What does the starting design look like, and how does it sit on its target?

The target is the IIB domain of a mannose-family PTS transporter from Lactobacillaceae, and the binder is a nanobody. The structures and the outcomes below are computed, not measured: likely, but unverified. Residues are numbered straight along each chain as shown, not by an antibody scheme.

Target sequence: MIAALRVDERLIHGQISMSWSKALKLQGIVVANDKAASDNMQKMMLKMAAPSDIKTIISSVDNAIKLLNDERSHNMRLLVITTTVKDALTIADNVNEKPEQVNIGNAGKMDAKGDEVTLTKEVRLSPEEIEYLKKLVAEYPDTYFQGTPNMEKHMGKDLLKKLEK

Starting nanobody: QVQLAESGGGLVQAGGSLRLSCAASGRTFYIILLGWFRQAPGKERDFVAGIDVSDGSAYYADSVKGRFTITRDNYKNTLYLQMDSLKPEDTAVYYCKGVLSFPETGREYGVWGQGTLVTVSS

Here is the predicted structure of the unmutated complex.
Amino acid sequence: MIAALRVDERLIHGQISMSWSKALKLQGIVVANDKAASDNMQKMMLKMAAPSDIKTIISSVDNAIKLLNDERSHNMRLLVITTTVKDALTIADNVNEKPEQVNIGNAGKMDAKGDEVTLTKEVRLSPEEIEYLKKLVAEYPDTYFQGTPNMEKHMGKDLLKKLEK
Amino acid sequence: QVQLAESGGGLVQAGGSLRLSCAASGRTFYIILLGWFRQAPGKERDFVAGIDVSDGSAYYADSVKGRFTITRDNYKNTLYLQMDSLKPEDTAVYYCKGVLSFPETGREYGVWGQGTLVTVSS
């Protein structure tokens, strides 16, 4: 079962192992990212950075969907992580069992192109990614922006209303 | 059960060298990855270097490439980190980490050592 679907441009880092794994009572992490899946160094770094006692799989978006739809994943509390809202929406649209929650954690600081719109302190999105966010929020009205469980929580629907002006 | 024990930390002047060791004991057959992380005060624990046990491939963080060398002695079940050209920014607690895989259950676990302090003075 998908305990959370999270967008985080850093994928797995200290915030995952220190806070989110405990807050969500995770038993596994699925990184759904085509670039990471094909890069042995990045796979090593991510697998080494993962929380203790939590199985971590680094896979392509398509293979993540297959894994998440496999009956064997049904009894595990999983965190699914993507780097983009687009990939999160693709997963949300193609999994048989809906995520219990959708979280936007970190985005737009690593590969900024200059057209990004600031939504929170931690999240800047391109116009294209904002369109995917609108679709994701329409399907998951409780989509929330929060970097760590201790940080301020912002509802995606409220942030999108501010952009409409 | 697997235990990891780091040693070799200490105080060294900038430009100096240290060699860290990580002795693995217990059910070490299940180890598939071994590596080093470091944590400076107030910062997250960051990857330094790692070895894939199956093929011996070594990987390094950009900040240490060309200065640090990771090696493993399969006979002694010991991981080494040779740290050369040390800088004050290398000051941190260095942790050894292992990833274990159990094919029978498909489960994987991480194991950390206790850490060893490296202080690089200017």

The nanobody is modelled against a methionine-rich helix of the target and the loop and strand that follow it. L33 (CDR1), Y59 (CDR2) and framework F37 and F47 lie over the helix, around M41, M44, M45 and M48. Framework E44 forms a salt bridge with the target's R10. In CDR3, K97 hydrogen-bonds through its side chain to the backbone of M48 and A50, V99 rests on M48, G106 offers a backbone hydrogen bond to K55, E108 pairs with K47, and Y109 lies against D53. This design is the first current lead.

Would you kindly say whether the L33P/G106R/E108L variant is a gain or a loss for binding?

Prediction: seemingly a loss, and a large one; the current lead stays. L33 covers the target's M44, K47 and M48, G106 bonds to K55, and E108 pairs with K47. The model finds no reliable placement for the variant, so its new contacts can't be read. Leucine at 108 has no charge to offer K47, which probably contributes, but the substitutions can't be separated.

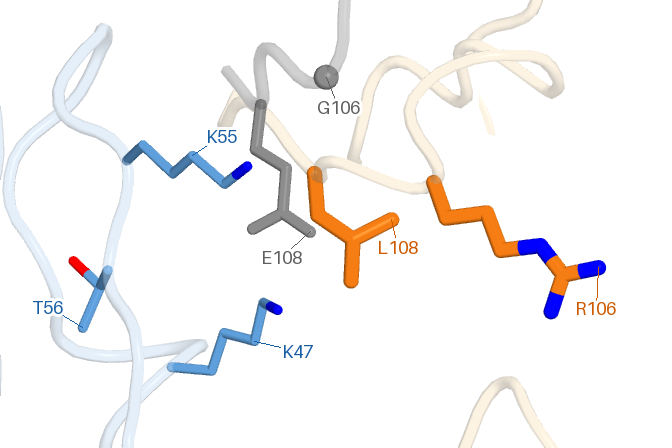
Binder substitutions E108L and G106R laid onto the earlier design's pose, near target K47, K55 and T56 (old side chains gray, new ones orange, target blue). Only one of the repeated predictions is pictured each time, with dashes for its possible hydrogen bonds; only those that persist from model to model count as bonds in the text.

Tell me plainly whether E108Y helps or harms the binder's binding.

Prediction: it harms it, by a large margin, and the current lead stays. This step tests CDR3 position 108 alone. E108 forms a salt bridge with the target's K47; with Y108 the modelled pose is no longer trustworthy. The likely reason is charge: tyrosine is not negative and can't replace that pairing.

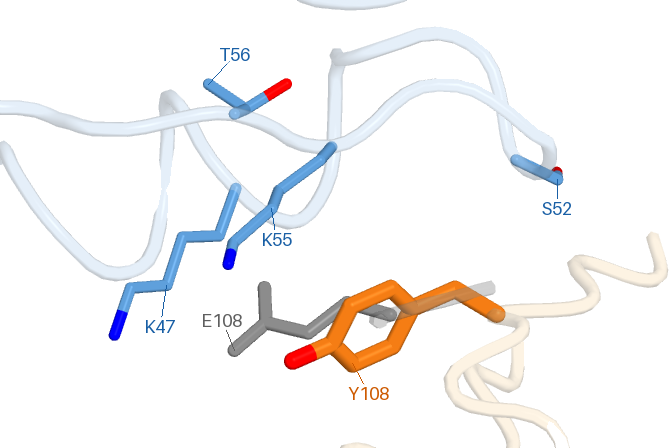
Binder substitution E108Y, with target K47, S52, K55 and T56.

Is binding to the target worse or better with Y109M?

Prediction: worse, so the lead is unchanged. Y109, near the end of CDR3, rests against the target's D53, while M109 keeps no lasting contact with the target. Losing that packing plausibly accounts for the drop.

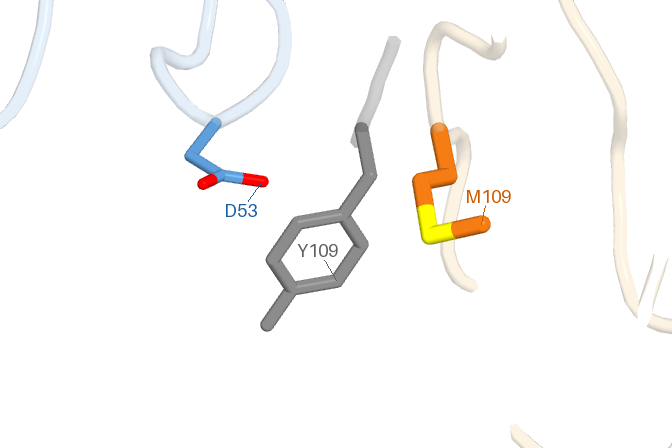
Binder substitution Y109M beside target D53.

Would you expect Y109V to loosen this binder's hold on the target?

Prediction: yes, it loosens, and the lead stays put. The same tyrosine is lost from beside D53, and the model can't place the variant with confidence. Valine is much smaller than tyrosine, so it probably covers less of the target here.

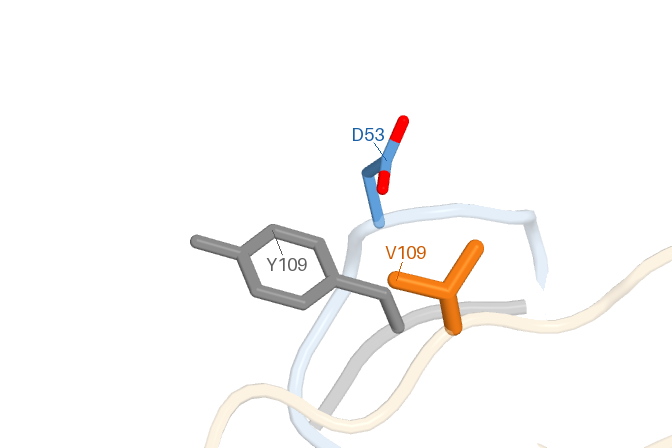
Binder substitution Y109V beside target D53.

Is the Y59I variant an improvement over the current lead for binding the target?

Prediction: no, it's a step backward, and the lead is kept. Y59, in CDR2, lies across the target's N40, M41 and M44. I59 gives no dependable pose. Isoleucine is greasy enough for methionines but lacks tyrosine's aromatic ring and hydroxyl, which may be what this mixed patch misses.

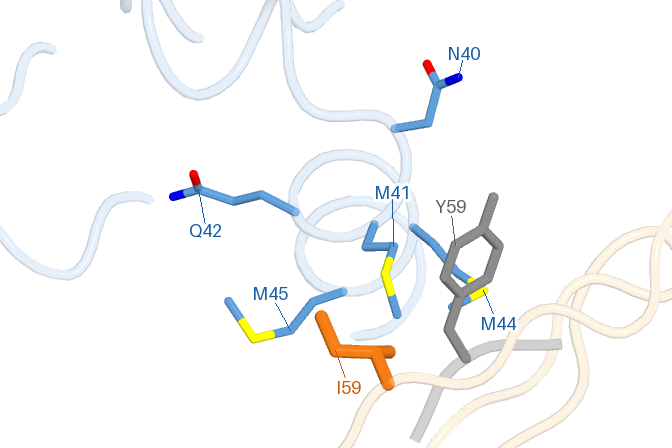
Binder substitution Y59I, with target N40, M41, Q42, M44 and M45.

Choose one label for E108V/G110Y: beneficial, detrimental, or neutral.

Prediction: detrimental, strongly so; the lead remains. E108 holds its salt bridge with K47, while its CDR3 neighbour G110 only grazes the target's S52 and D53. The variant's pose is too uncertain to read. Valine's lack of charge likely hurts, as E108Y suggests, though the share due to G110Y is unknown.

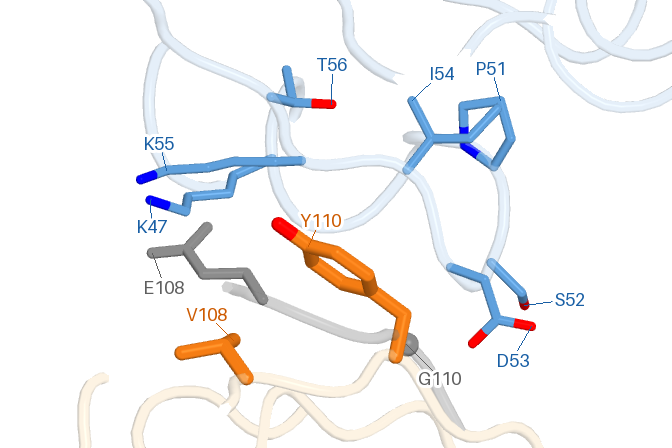
Binder substitutions G110Y and E108V laid onto the earlier design's pose, near target K47, P51, S52, D53, I54, K55 and T56.

Would you say the F29D/L33Y variant is a gain or a loss for binding?

Prediction: seemingly a gain, and it becomes the current lead. Both positions are in CDR1. Residue 29 has no lasting target contact before or after. Y33 covers the same M44, K47 and M48 that L33 did. Tyrosine's ring and hydroxyl may suit a surface that mixes methionines with a lysine, but the pair is tested together, so neither substitution earns the credit alone.

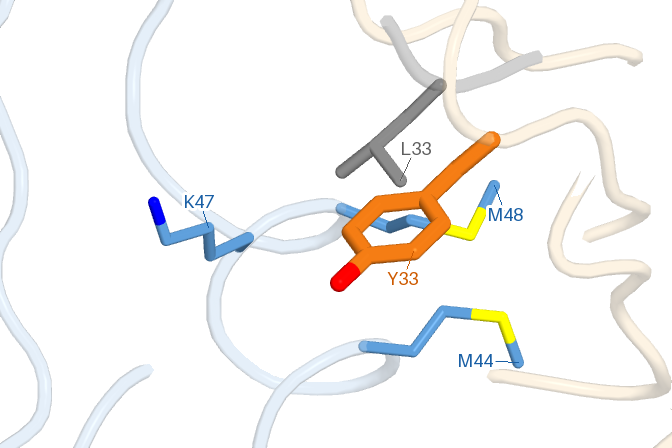
Binder substitution L33Y, with target M44, K47 and M48.

Tell me plainly: does L34I/G50V/G110Q help or harm binding?

Prediction: it harms it, severely, and the F29D/L33Y design stays in the lead. L34 (CDR1) and G50 (CDR2) make only light contact, with M48 and M44 respectively; G110 now gives a backbone hydrogen bond to S52. No confident placement survives. Larger side chains in place of the glycines may crowd the interface, but the step doesn't show which substitution matters.

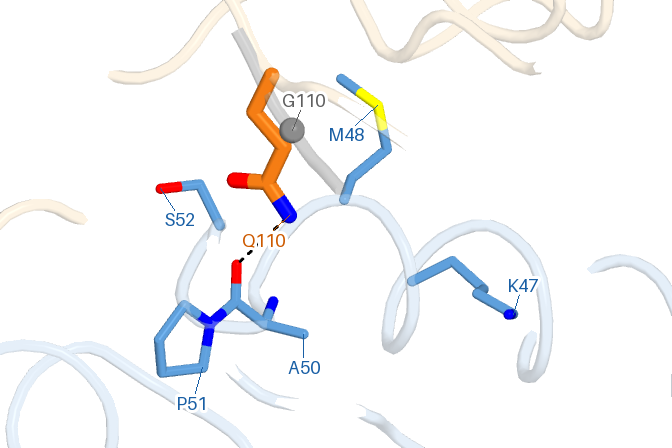
Binder substitution G110Q, with target K47, M48, A50, P51 and S52.

Is binding worse or better with Y59I/K97Y?

Prediction: far worse; the lead holds. In this lead Y59 lies on M41 and M44, and K97 (CDR3) rests on M48 while its side chain hydrogen-bonds to that residue's backbone. The variant's contacts can't be resolved. Y59I already loses alone in the starting design, so it probably contributes here; the part played by K97Y stays open.

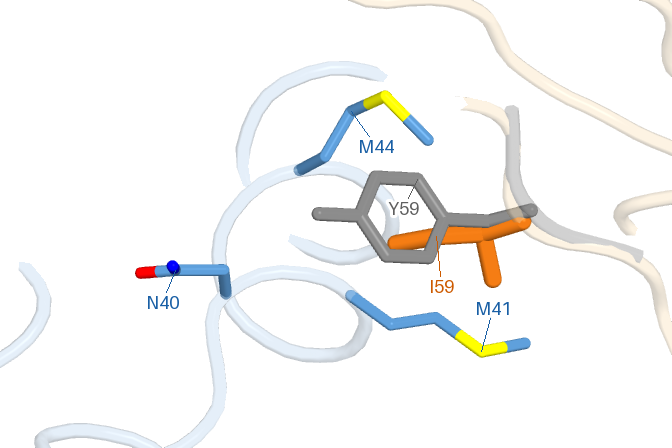
Binder substitution Y59I laid onto the earlier design's pose, near target N40, M41 and M44.

Would you expect Y33F/L34Y/G50A to loosen the hold on the target?

Prediction: yes, by a lot, and the lead is retained. Y33 covers M44, K47 and M48, while L34 and G50 touch the target only slightly. The model loses its confident pose. Phenylalanine keeps the ring but drops the hydroxyl, a modest change, and the contacts don't explain so large a fall.

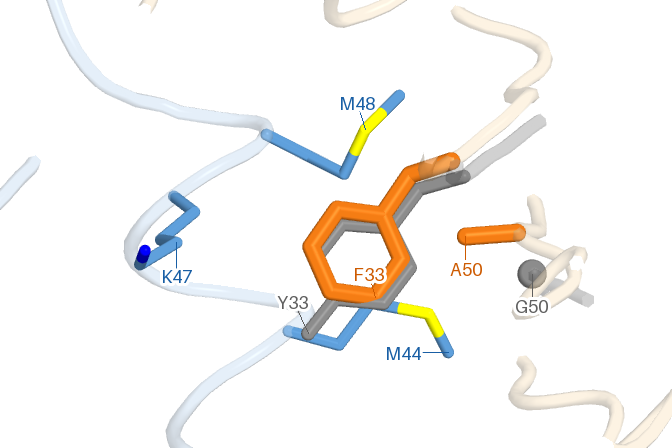
Binder substitutions Y33F and G50A, with target M44, K47 and M48.

Is the Y33T/E108I/Y109W variant an improvement over the current lead?

Prediction: no, it's a large step backward, and the lead stands. Y33 covers the helix, E108 pairs with K47, and Y109 now makes only slight contact with D53. None of the replacements can be placed reliably. Isoleucine can't supply the negative charge K47 pairs with, a likely part of the loss, though not separable from the rest.

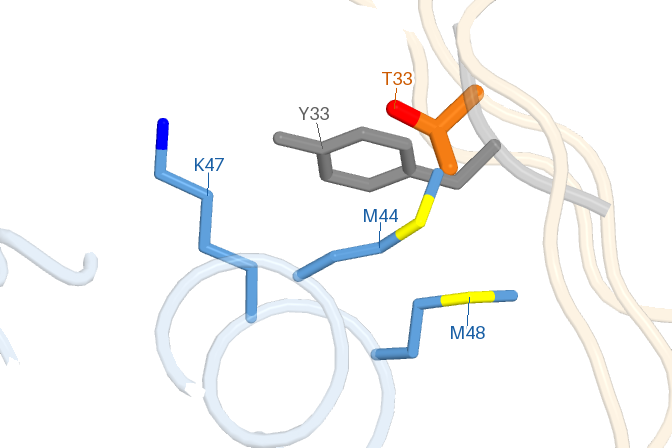
Binder substitution Y33T, with target M44, K47 and M48.

Choose a label for G50W/Y59W/K97I: beneficial, detrimental, or neutral.

Prediction: detrimental, heavily; the lead is untouched. G50 sits lightly near M44, Y59 lies on M41 and M44, and K97 bonds to the backbone of M48. The new pose is unreliable. Isoleucine's side chain can't form hydrogen bonds, so K97's bond is probably missed, but the tryptophans could matter as much.

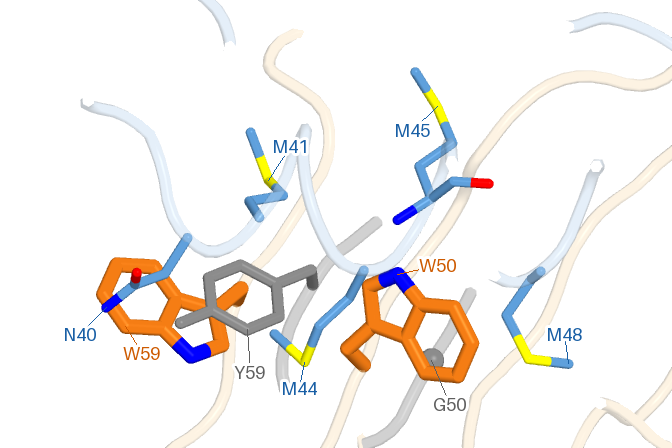
Binder substitutions Y59W and G50W, with target N40, M41, M44, M45 and M48.

Does Y33G/Y59H/G110Y look like a gain or a loss for binding?

Prediction: seemingly a loss, and a large one, leaving the lead in place. Y33 and Y59 both cover the methionine helix, and G110 bonds through its backbone to S52. The variant has no trustworthy pose. Glycine has no side chain with which to cover M44, K47 and M48, a plausible cause among several.

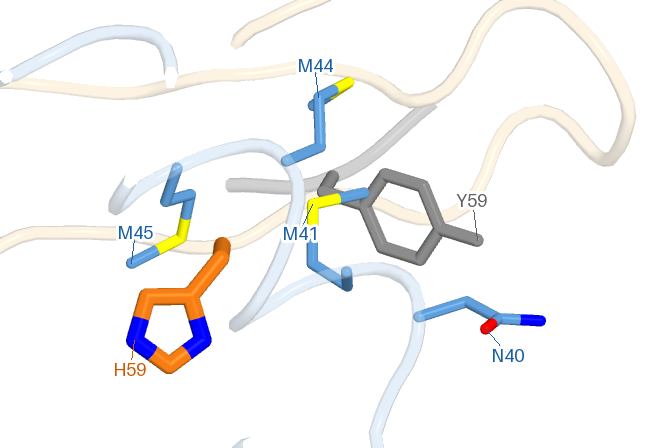
Binder substitution Y59H, with target N40, M41, M44 and M45.

Say plainly whether G35L/Y59F/K97H helps or harms binding.

Prediction: it harms it greatly, and the lead remains. G35, in CDR1, brushes M48; Y59 lies on M41 and M44; K97 bonds to the backbone of M48. The model can't settle the variant's position. Leucine is far bulkier than glycine and may crowd M48, but the other substitutions could equally be responsible.

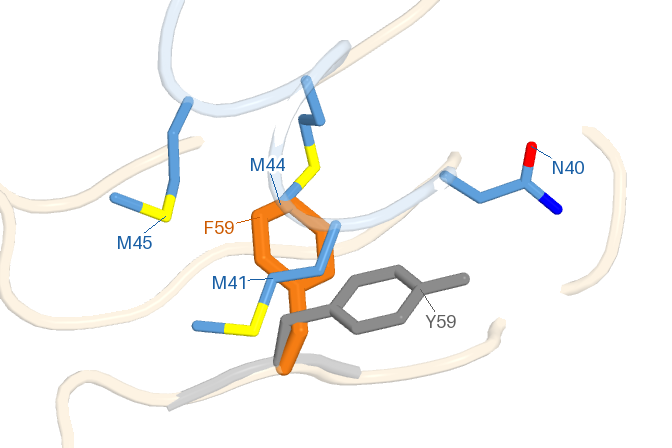
Binder substitution Y59F laid onto the earlier design's pose, near target N40, M41, M44 and M45.

Is binding worse or better with V99N/S101Y/Y109L?

Prediction: better, and this variant becomes the current lead. All the changes are in CDR3. N99 still rests on M48, as V99 did, and its side chain adds a hydrogen bond to the backbone of K47. Residue 101 has no lasting contact before or after, and L109 touches D53 as lightly as Y109 did. The binder's unchanged R107 gains a salt bridge with D53. Asparagine's polar side chain, which valine lacks, may help, but the substitutions are not tested apart.

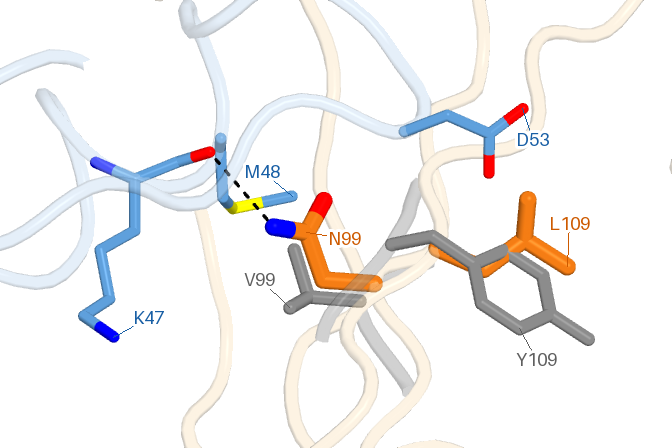
Binder substitutions V99N and Y109L, with target K47, M48 and D53.

Would you expect G110S to loosen this binder's hold?

Prediction: no, it tightens it, and the variant takes over as the current lead. S110 keeps the backbone hydrogen bond to S52. Around it, K97's side chain gains a bond to the backbone of A50. E108 gives up its salt bridge with K47, but gains a backbone-to-backbone bond with D53 and a side-chain bond to the backbone of T56. Serine is small enough to be tolerated here, and the new bonds plausibly outweigh the lost one.

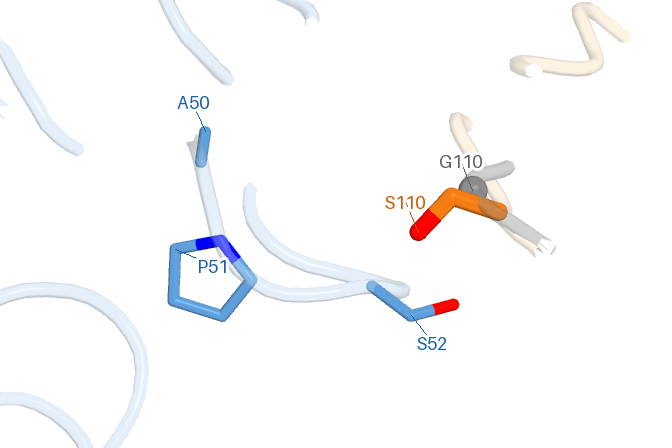
Binder substitution G110S, with target A50, P51 and S52.

Is the Y30D/E104A variant an improvement over the current lead?

Prediction: no, it's on par, so the lead is kept. Neither Y30 (CDR1) nor E104 (CDR3) has a lasting contact with the target, and neither do their replacements. That fits the lack of change, though small opposing effects could also cancel.

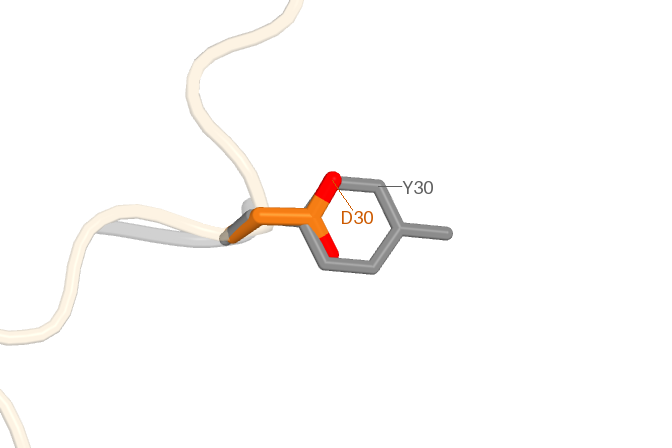
Binder substitution Y30D, with no target residue close enough to be drawn.

Which design finishes as the overall best?

Prediction: the G110S variant, which also carries F29D, L33Y, V99N, S101Y and Y109L. It is predicted to be far better than the starting design.

Final nanobody: QVQLAESGGGLVQAGGSLRLSCAASGRTDYIIYLGWFRQAPGKERDFVAGIDVSDGSAYYADSVKGRFTITRDNYKNTLYLQMDSLKPEDTAVYYCKGNLYFPETGRELSVWGQGTLVTVSS

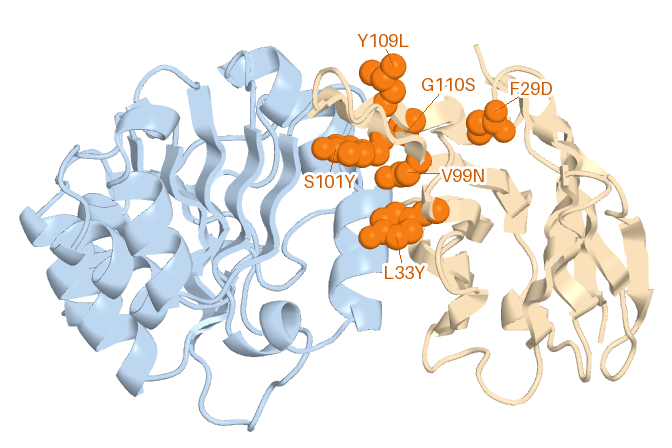
The whole final complex, target pale blue and binder pale orange, with the side chains that differ from the start shown as orange spheres.

What, then, does this target want from a binder?

Prediction: the models favor a broad cover for the methionine helix, with polar and charged groups along its edge and the following loop. Tyrosine is the best choice seen at 59, where isoleucine loses alone and phenylalanine, tryptophan and histidine appear only in losing groups. Tyrosine also looks good at 33, though its gain came together with F29D. Glutamate at 108 is the clearest requirement: tyrosine fails there alone, and leucine, valine and isoleucine fail in company. It seems useful whether it pairs with K47 or bonds to the loop and strand beyond. Lysine at 97 is worth keeping for its bonds to the backbone of M48 and A50, although its replacements are never tested alone. Asparagine at 99 is promising, with the same caution.

At 109, methionine and valine each lose in place of the original tyrosine, while leucine is accepted within a winning group. At 110, serine gains alone; tyrosine and glutamine appear only in losing groups, so bulk there is a risk. Larger residues at 35 and 50 also deserve caution, without firm proof. Framework F37, F47 and E44, the last paired with the target's R10, support the interface throughout but are never varied, so keeping them is the prudent choice.